The binder covers a mostly helical surface of phosphoenolpyruvate carboxylase from Gammaproteobacteria, where exposed hydrophobic side chains lie among polar and charged ones. All complexes here are predicted structures, and every effect on binding is judged from those models, not measured.

Target: QDNCQQNLPLHIAPVRFASWMGGDRDGNPNVTHQITQEVLWLSRWQAADLYLRDIENLRWELSIQSCSEEMVQAIGSPHPEPYREYLRATRERLKATRHWLAQRLQGLEADDSNVIKSKDELLQPLLLCYRSLIDSNLPEIANGQLLDFFYRVNCFGIVLL

Starting binder: MSPEEKALKRALKKMLRSVLEYTKNNAPLPPLPEETPEQKKERLENADKKAQKARELLEKLDQ

Computed backbone of the complex, before any changes:
Amino acid sequence: QDNCQQNLPLHIAPVRFASWMGGDRDGNPNVTHQITQEVLWLSRWQAADLYLRDIENLRWELSIQSCSEEMVQAIGSPHPEPYREYLRATRERLKATRHWLAQRLQGLEADDSNVIKSKDELLQPLLLCYRSLIDSNLPEIANGQLLDFFYRVNCFGIVLL
Amino acid sequence: MSPEEKALKRALKKMLRSVLEYTKNNAPLPPLPEETPEQKKERLENADKKAQKARELLEKLDQ
Repeated sequence: QDNCQQNLPLHIAPVRFASWMGGDRDGNPNVTHQITQEVLWLSRWQAADLYLRDIENLRWELSIQSCSEEMVQAIGSPHPEPYREYLRATRERLKATRHWLAQRLQGLEADDSNVIKSKDELLQPLLLCYRSLIDSNLPEIANGQLLDFFYRVNCFGIVLL
Repeated sequence: MSPEEKALKRALKKMLRSVLEYTKNNAPLPPLPEETPEQKKERLENADKKAQKARELLEKLDQ
């Protein structure tokens, strides 16, 4: 976290990279654009792998039944392990994201309907878990691995640099 | 090559080297909780595919 802002290369962020490469370079060779896109896809793949490991560790650690009404609504019912159940969707989206990136790097088209496309799509589920733990009077747990993971996602986004 | 192109090339190489560093220790990484032998094989194959692609892209950037 201490080096987070120094390590956030806003000039290399995927949106700005894509705009810079595809826009006003007025027909410069597509080879540079292609290579840059593949590097960005590969960096997203690496981020997805690291976050998938983080999500599984978090799901393993959060064997807690107490949760907020907001969490119950998000799952659709009470659950004996609501955090593990709720984060299952995020795990599956990270797997889908990794799969899609691997397919695109092989030159194959793939369905991207379940792909994570922004860091907010990871931050929102984590924030709901955080609020639920605070509401359940478990701040020590909320401020542990979960908060550390939240800060890593917020700092690095979905493309590791 | 323009200064912008040199800077982009250097940034892309740095990203690719980072991917390679993350894959070097894949076998000694702590196993996931309840990881089956099949899941371990997939994890190692996934790491190998990333490393192979990273090396291919580095070669293209050196052209």

The binder has two helices joined by a loop. Each mutant is compared with the reference, the best design so far, which is initially the starting binder. Mutations always refer to binder residues.

## Mutant 1

In the second helix, N46 hydrogen-bonds to target W45 and D49, while A54 grazes target L42. True or false: N46F+A54P strengthens binding.

False; predicted binding gets far weaker, and no reliable complex emerges. Phenylalanine cannot make those bonds and proline may disrupt the helix, so either could be responsible.

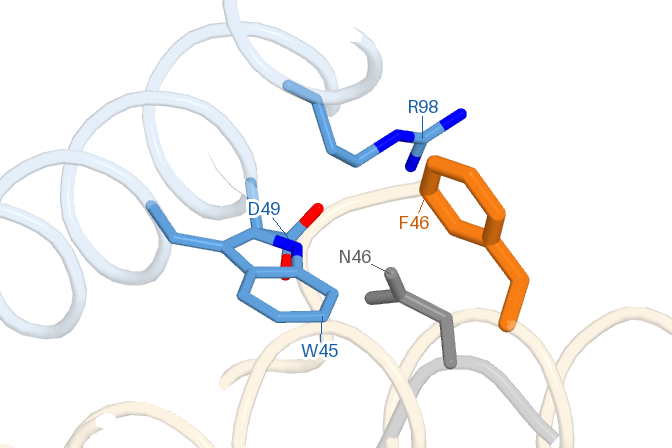
N46F overlaid on the reference near target W45, D49 and R98, with the old side chain gray, the new orange and target residues blue. Here and below, any dashes link polar atoms that lie close in one sampled model; the text counts only contacts that most of the models share.

## Mutant 2

In the first helix, V19 rests on target L42, and Y22 on target Q46, L50 and L160. Would V19N+Y22W be a stronger or a weaker candidate?

Weaker, the model suggests. Both replacements keep the same partners, so contacts alone do not explain it. Polar asparagine may be a poor neighbor for leucine.

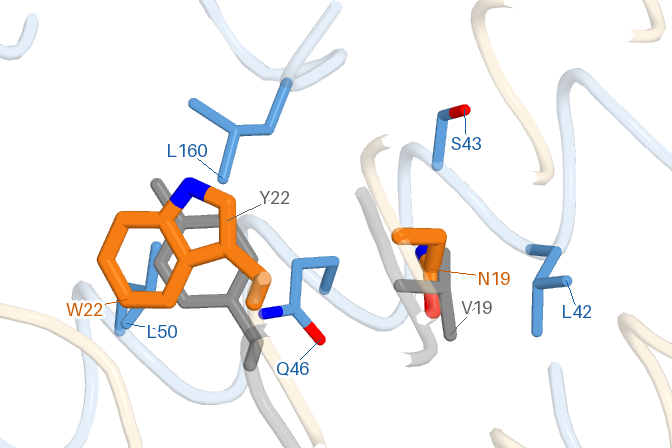
V19N+Y22W with target L42, S43, Q46, L50 and L160.

## Mutant 3

A54 skims target L42, and L61, near the binder's end, lies against target I35. Would A54S+L61E help or hurt the interaction?

Hurt, and badly, in the prediction. The binder cannot be placed with confidence. Both mutations put polar groups beside hydrophobic ones, which plausibly costs favorable burial.

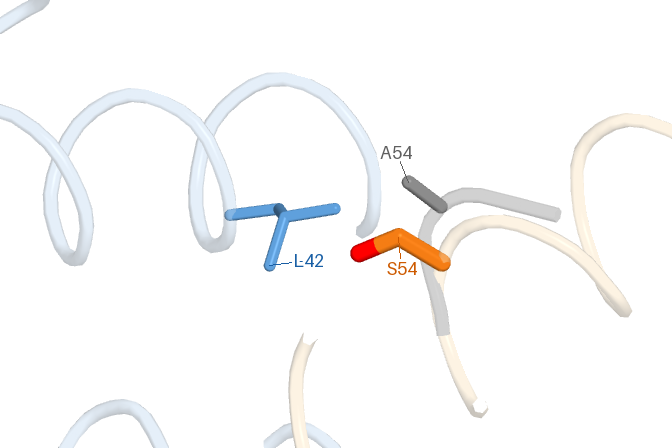
A54S overlaid on the reference beside target L42.

## Mutant 4

T23 brushes target Q46, while L57 in the second helix leans on target E38 and V39. What does T23L+L57A do to affinity?

Lowers it sharply, as modelled, leaving no dependable arrangement. Alanine probably cannot fill leucine's space, though T23L may contribute.

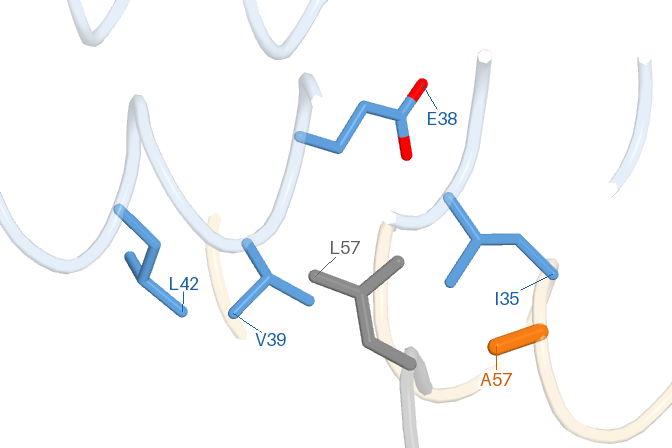
L57A overlaid on the reference near target I35, E38, V39 and L42.

## Mutant 5

E4 only just reaches target W20, and V19 meets target L42. Up, down, or flat: how does E4I+V19L affect binding?

Far down, by prediction, with no convincing complex. Leucine preserves hydrophobic character, so shape may matter at position 19, but E4I is not ruled out.

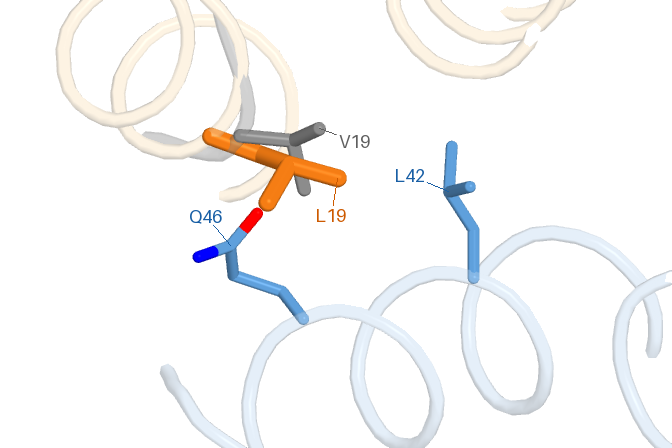
V19L overlaid on the reference near target L42 and Q46.

## Mutant 6

L16 touches target V39. K50 lies against target L42 and W45, hydrogen-bonds to Q46 and forms a salt bridge with D49. True or false: L16M+K50I strengthens binding.

False; computed binding gets weaker. M16 reaches target V39 and L42, while I50 keeps only L42 and W45. The binder shifts, with S18 bonding to target Q46 and Y22 gaining target W45 and D49. Meanwhile P33 leaves target W60 and N46 leaves target W45, losses that may outweigh the gains.

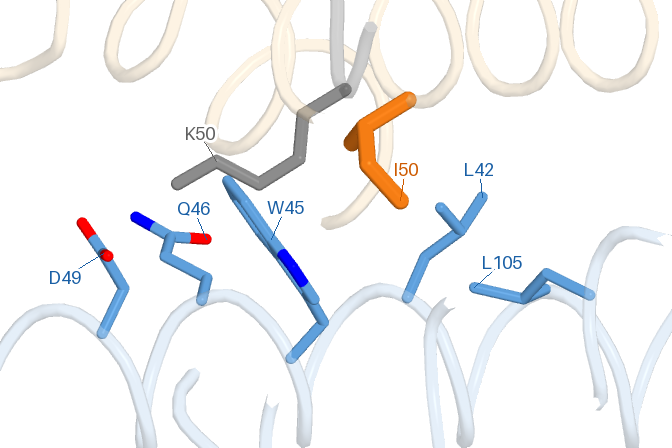
K50I with target L42, W45, Q46, D49 and L105.

## Mutant 7

In the first helix, M15 nestles against target V39 and L161, while L57 covers target E38 and V39. Would M15R+L57F be a stronger or a weaker candidate?

Much weaker, it seems from the model, which finds no trustworthy fit. A new charge and a bulkier ring arrive together around target V39, and their effects cannot be separated.

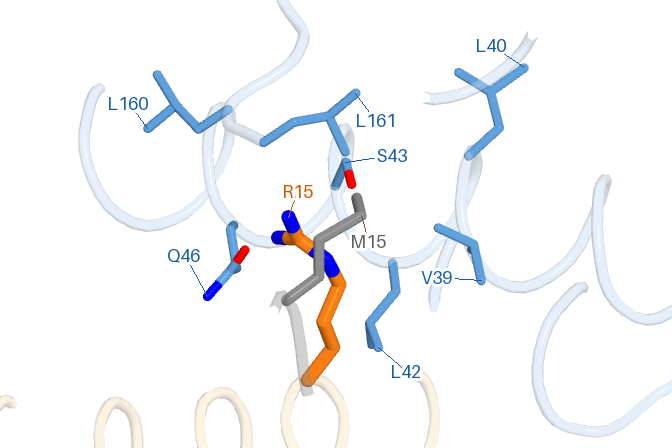
M15R near target V39, L42, S43, Q46, L160 and L161.

## Mutant 8

V19 sits on target L42, and N46 bonds to target W45 and D49. Would V19S+N46S help or hurt?

Hurt considerably, the prediction says. S19 hardly reaches target L42, and S46 retains only the D49 bond. Binder K53 also leaves target L42, while gaining a bond to the backbone of target L105. The smaller side chains probably leave L42 and W45 poorly covered.

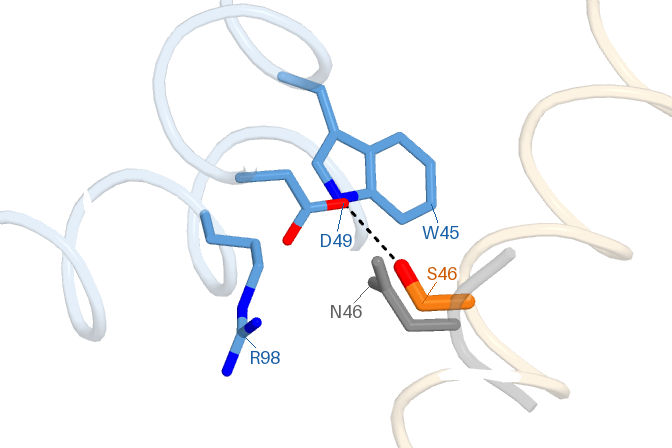
N46S with target W45, D49 and R98.

## Mutant 9

L16 contacts target V39, and T23 lightly meets target Q46. What does L16M+T23R do to affinity?

Lowers it steeply, by computation, and the binder's placement becomes uncertain. L16M still allowed a complex in mutant 6, so suspicion leans toward the long, charged arginine, without proof.

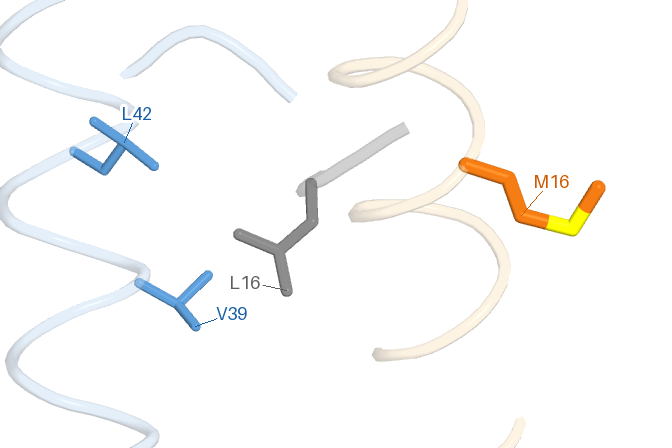
L16M overlaid on the reference near target V39 and L42.

## Mutant 10

Binder L8 lies on target F17 and W20, and L29 in the loop lies along target R53. Up, down, or flat: how does L8R+L29K affect binding?

Down a long way, as predicted. The binder shifts, R8 trades target W20 for M21, K29 finds no lasting partner, and L12 loses target T36. Arginine may suit the aromatic patch poorly, and target R53 may repel lysine.

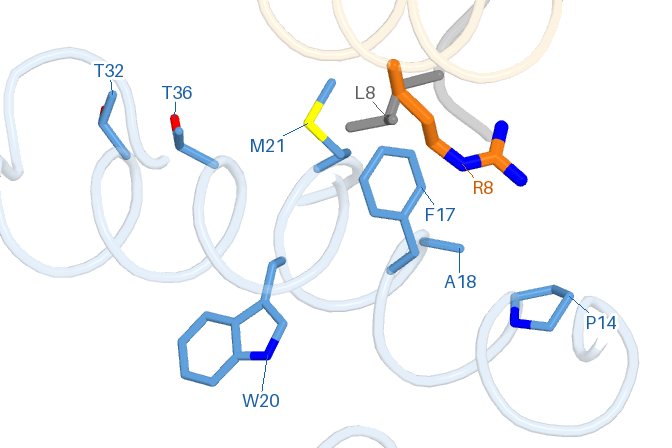
L8R with target F17, W20, M21 and T36.

## Mutant 11

L12 rests on target T36 and V39, and K50 pairs with target D49. True or false: L12F+K50D strengthens binding.

False; modelled binding gets far weaker, with no credible complex. Aspartate would face a like charge on target D49, and phenylalanine may crowd the first helix's contact.

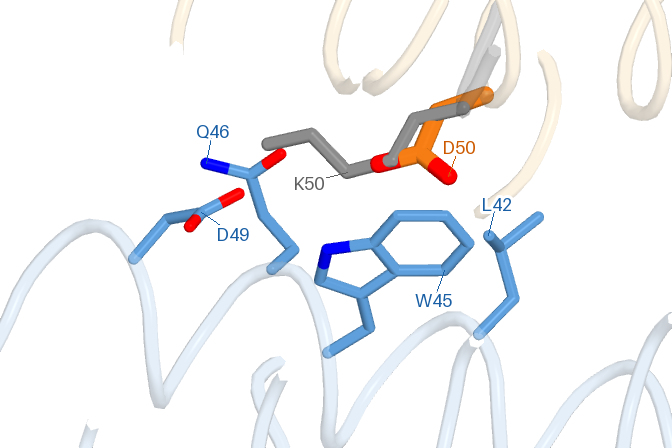
K50D overlaid on the reference near target L42, W45, Q46 and D49.

## Mutant 12

L16 meets target V39, and N46 engages target W45 and D49. Would L16E+N46W be a stronger or a weaker candidate?

Far weaker, judging by a prediction that yields no secure placement. Burying glutamate against valine is likely costly, and tryptophan may be too large for asparagine's site.

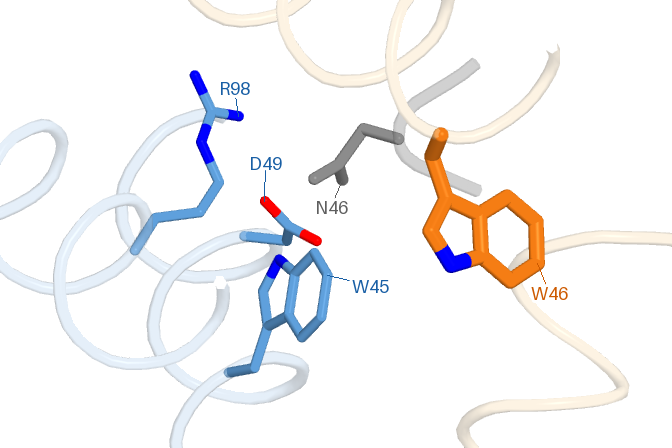
N46W overlaid on the reference near target W45, D49 and R98.

## Mutant 13

E5 forms a salt bridge with target R25, and L12 covers target T36 and V39. Would E5L+L12P help or hurt?

Hurt severely, according to the model. The binder docks differently, with L5 on target L40 and P12 grazing target R25 and N28. The salt bridge is gone, and proline may distort the first helix.

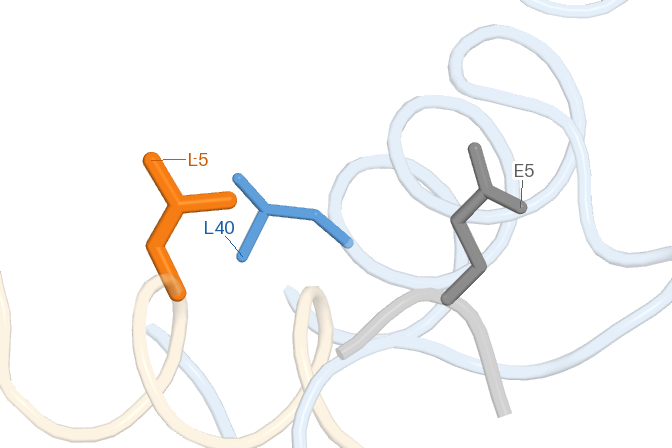
E5L near target L40, with the old binder overlaid on the new arrangement.

## Mutant 14

A54 is at the edge of target L42, and L57 contacts target E38 and V39. What does A54S+L57Y do to affinity?

Lowers predicted affinity greatly, and no firm complex appears. Alanine, phenylalanine and tyrosine at 57 have all accompanied large losses, suggesting that leucine fits best, although each came with another mutation.

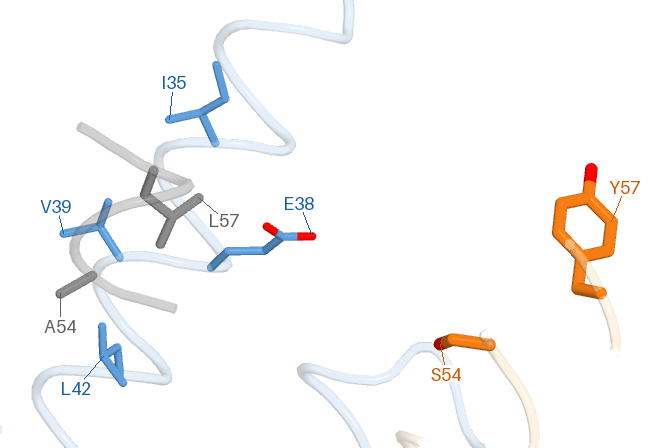
A54S+L57Y overlaid on the reference near target I35, E38, V39 and L42.

## Mutant 15

P28, ending the first helix, has no lasting target partner, whereas K50 engages target L42, W45, Q46 and D49. Up, down, or flat: how does P28K+K50P affect binding?

Up, in the prediction, and this mutant becomes the reference. K28 stays clear of the target, and P50 touches only target W45. Binder N46 loses its hold on target W45 and D49, but Y22 now lies against W45 and bonds to D49, while S18 bonds to target Q46.

Removing the long lysine may make room for the first helix. However, mutant 6 gains the same contacts and fares worse, so they are not the whole explanation, and neither mutation can take sole credit.

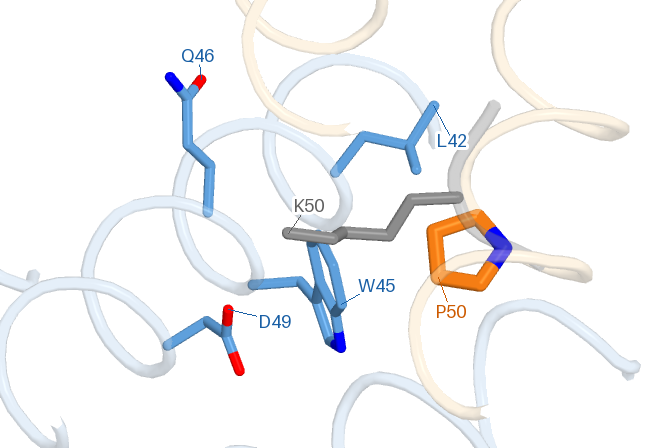
K50P with target L42, W45, Q46 and D49.

## Mutant 16

In the new reference, M15 touches target V39, while Y22 lies against target W45, Q46, D49 and L50 and bonds to D49. True or false: M15R+Y22H strengthens binding.

True, predicted binding improves, and both mutations join the reference. R15 stretches along target L8, V39, L160 and L161, hydrogen-bonding to target S43, Q46 and the L160 backbone. H22 keeps tyrosine's contacts, while binder E5 slips off target W20.

Arginine plausibly suits this mixed pocket because its stem covers hydrophobic groups while its tip donates hydrogen bonds, though H22 may also contribute. The loss in mutant 7 may therefore reflect L57F or the earlier background.

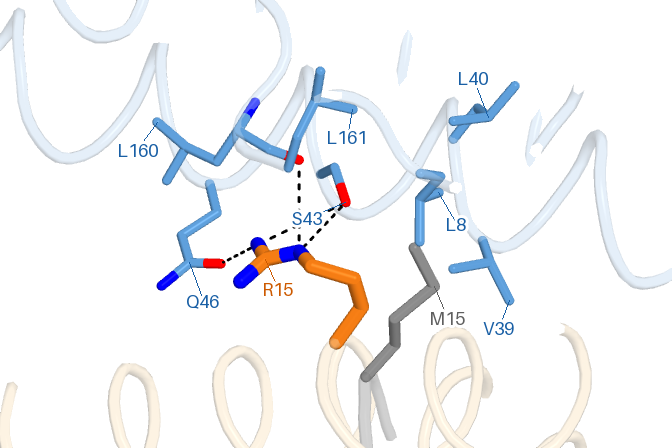
M15R with target L8, V39, S43, Q46, L160 and L161.

## Mutant 17

In the loop, L29 rests on target R53 and E34 on target W60. Would L29H+E34Q be a stronger or a weaker candidate?

Neither; it seems equivalent in the model, so the reference stands. H29 bonds to target R53 through its backbone, and Q34 only skims target W60. Binder P30 and L32 lose target R53, while E5, L12 and N26 gain target W20, L8 and D49, respectively. These exchanges may simply cancel.

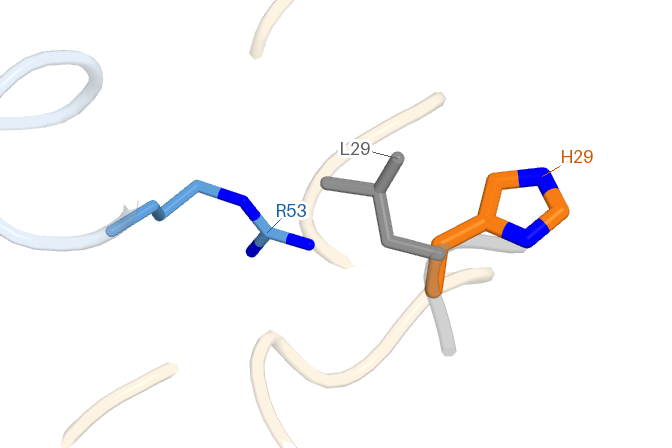
L29H beside target R53.

## What the target favors

The best design is mutant 16, carrying M15R+Y22H+P28K+K50P. Its complex is confidently modelled, and it is predicted to bind far better than the starting binder.

Final binder: MSPEEKALKRALKKRLRSVLEHTKNNAKLPPLPEETPEQKKERLENADKPAQKARELLEKLDQ

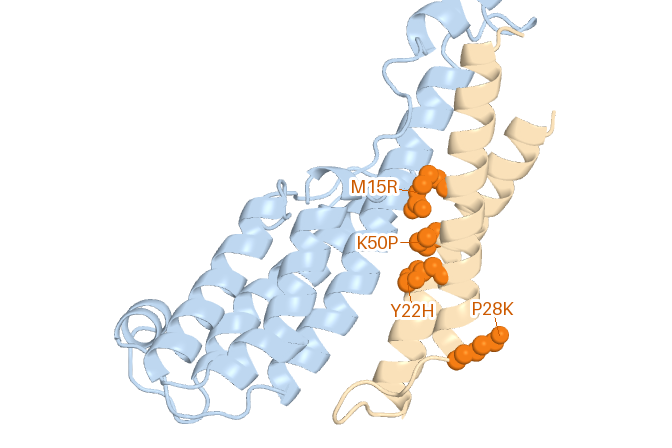
The final complex, with the target pale blue, the binder pale orange and the mutated side chains as orange spheres.

The predictions favor aliphatic side chains of the original size over target I35, V39 and L42, supplied by binder L12, L16, V19, L57 and L61. They also favor hydrogen bonding alongside that patch: arginine at 15 reaching target S43, Q46 and L160, serine at 18 for target Q46, and a bonding ring at 22 for target D49. Proline at 50 is accepted against target W45, so the starting salt bridge there appears dispensable. The loop covers target R53 and W60 and tolerates some change.

The models argue against polar replacements on the hydrophobic patch, resizing 19 or 57, large rings at 46, acid at 50 and proline at 12 or 54. Because every mutation comes paired with another, these single-position lessons remain inferences.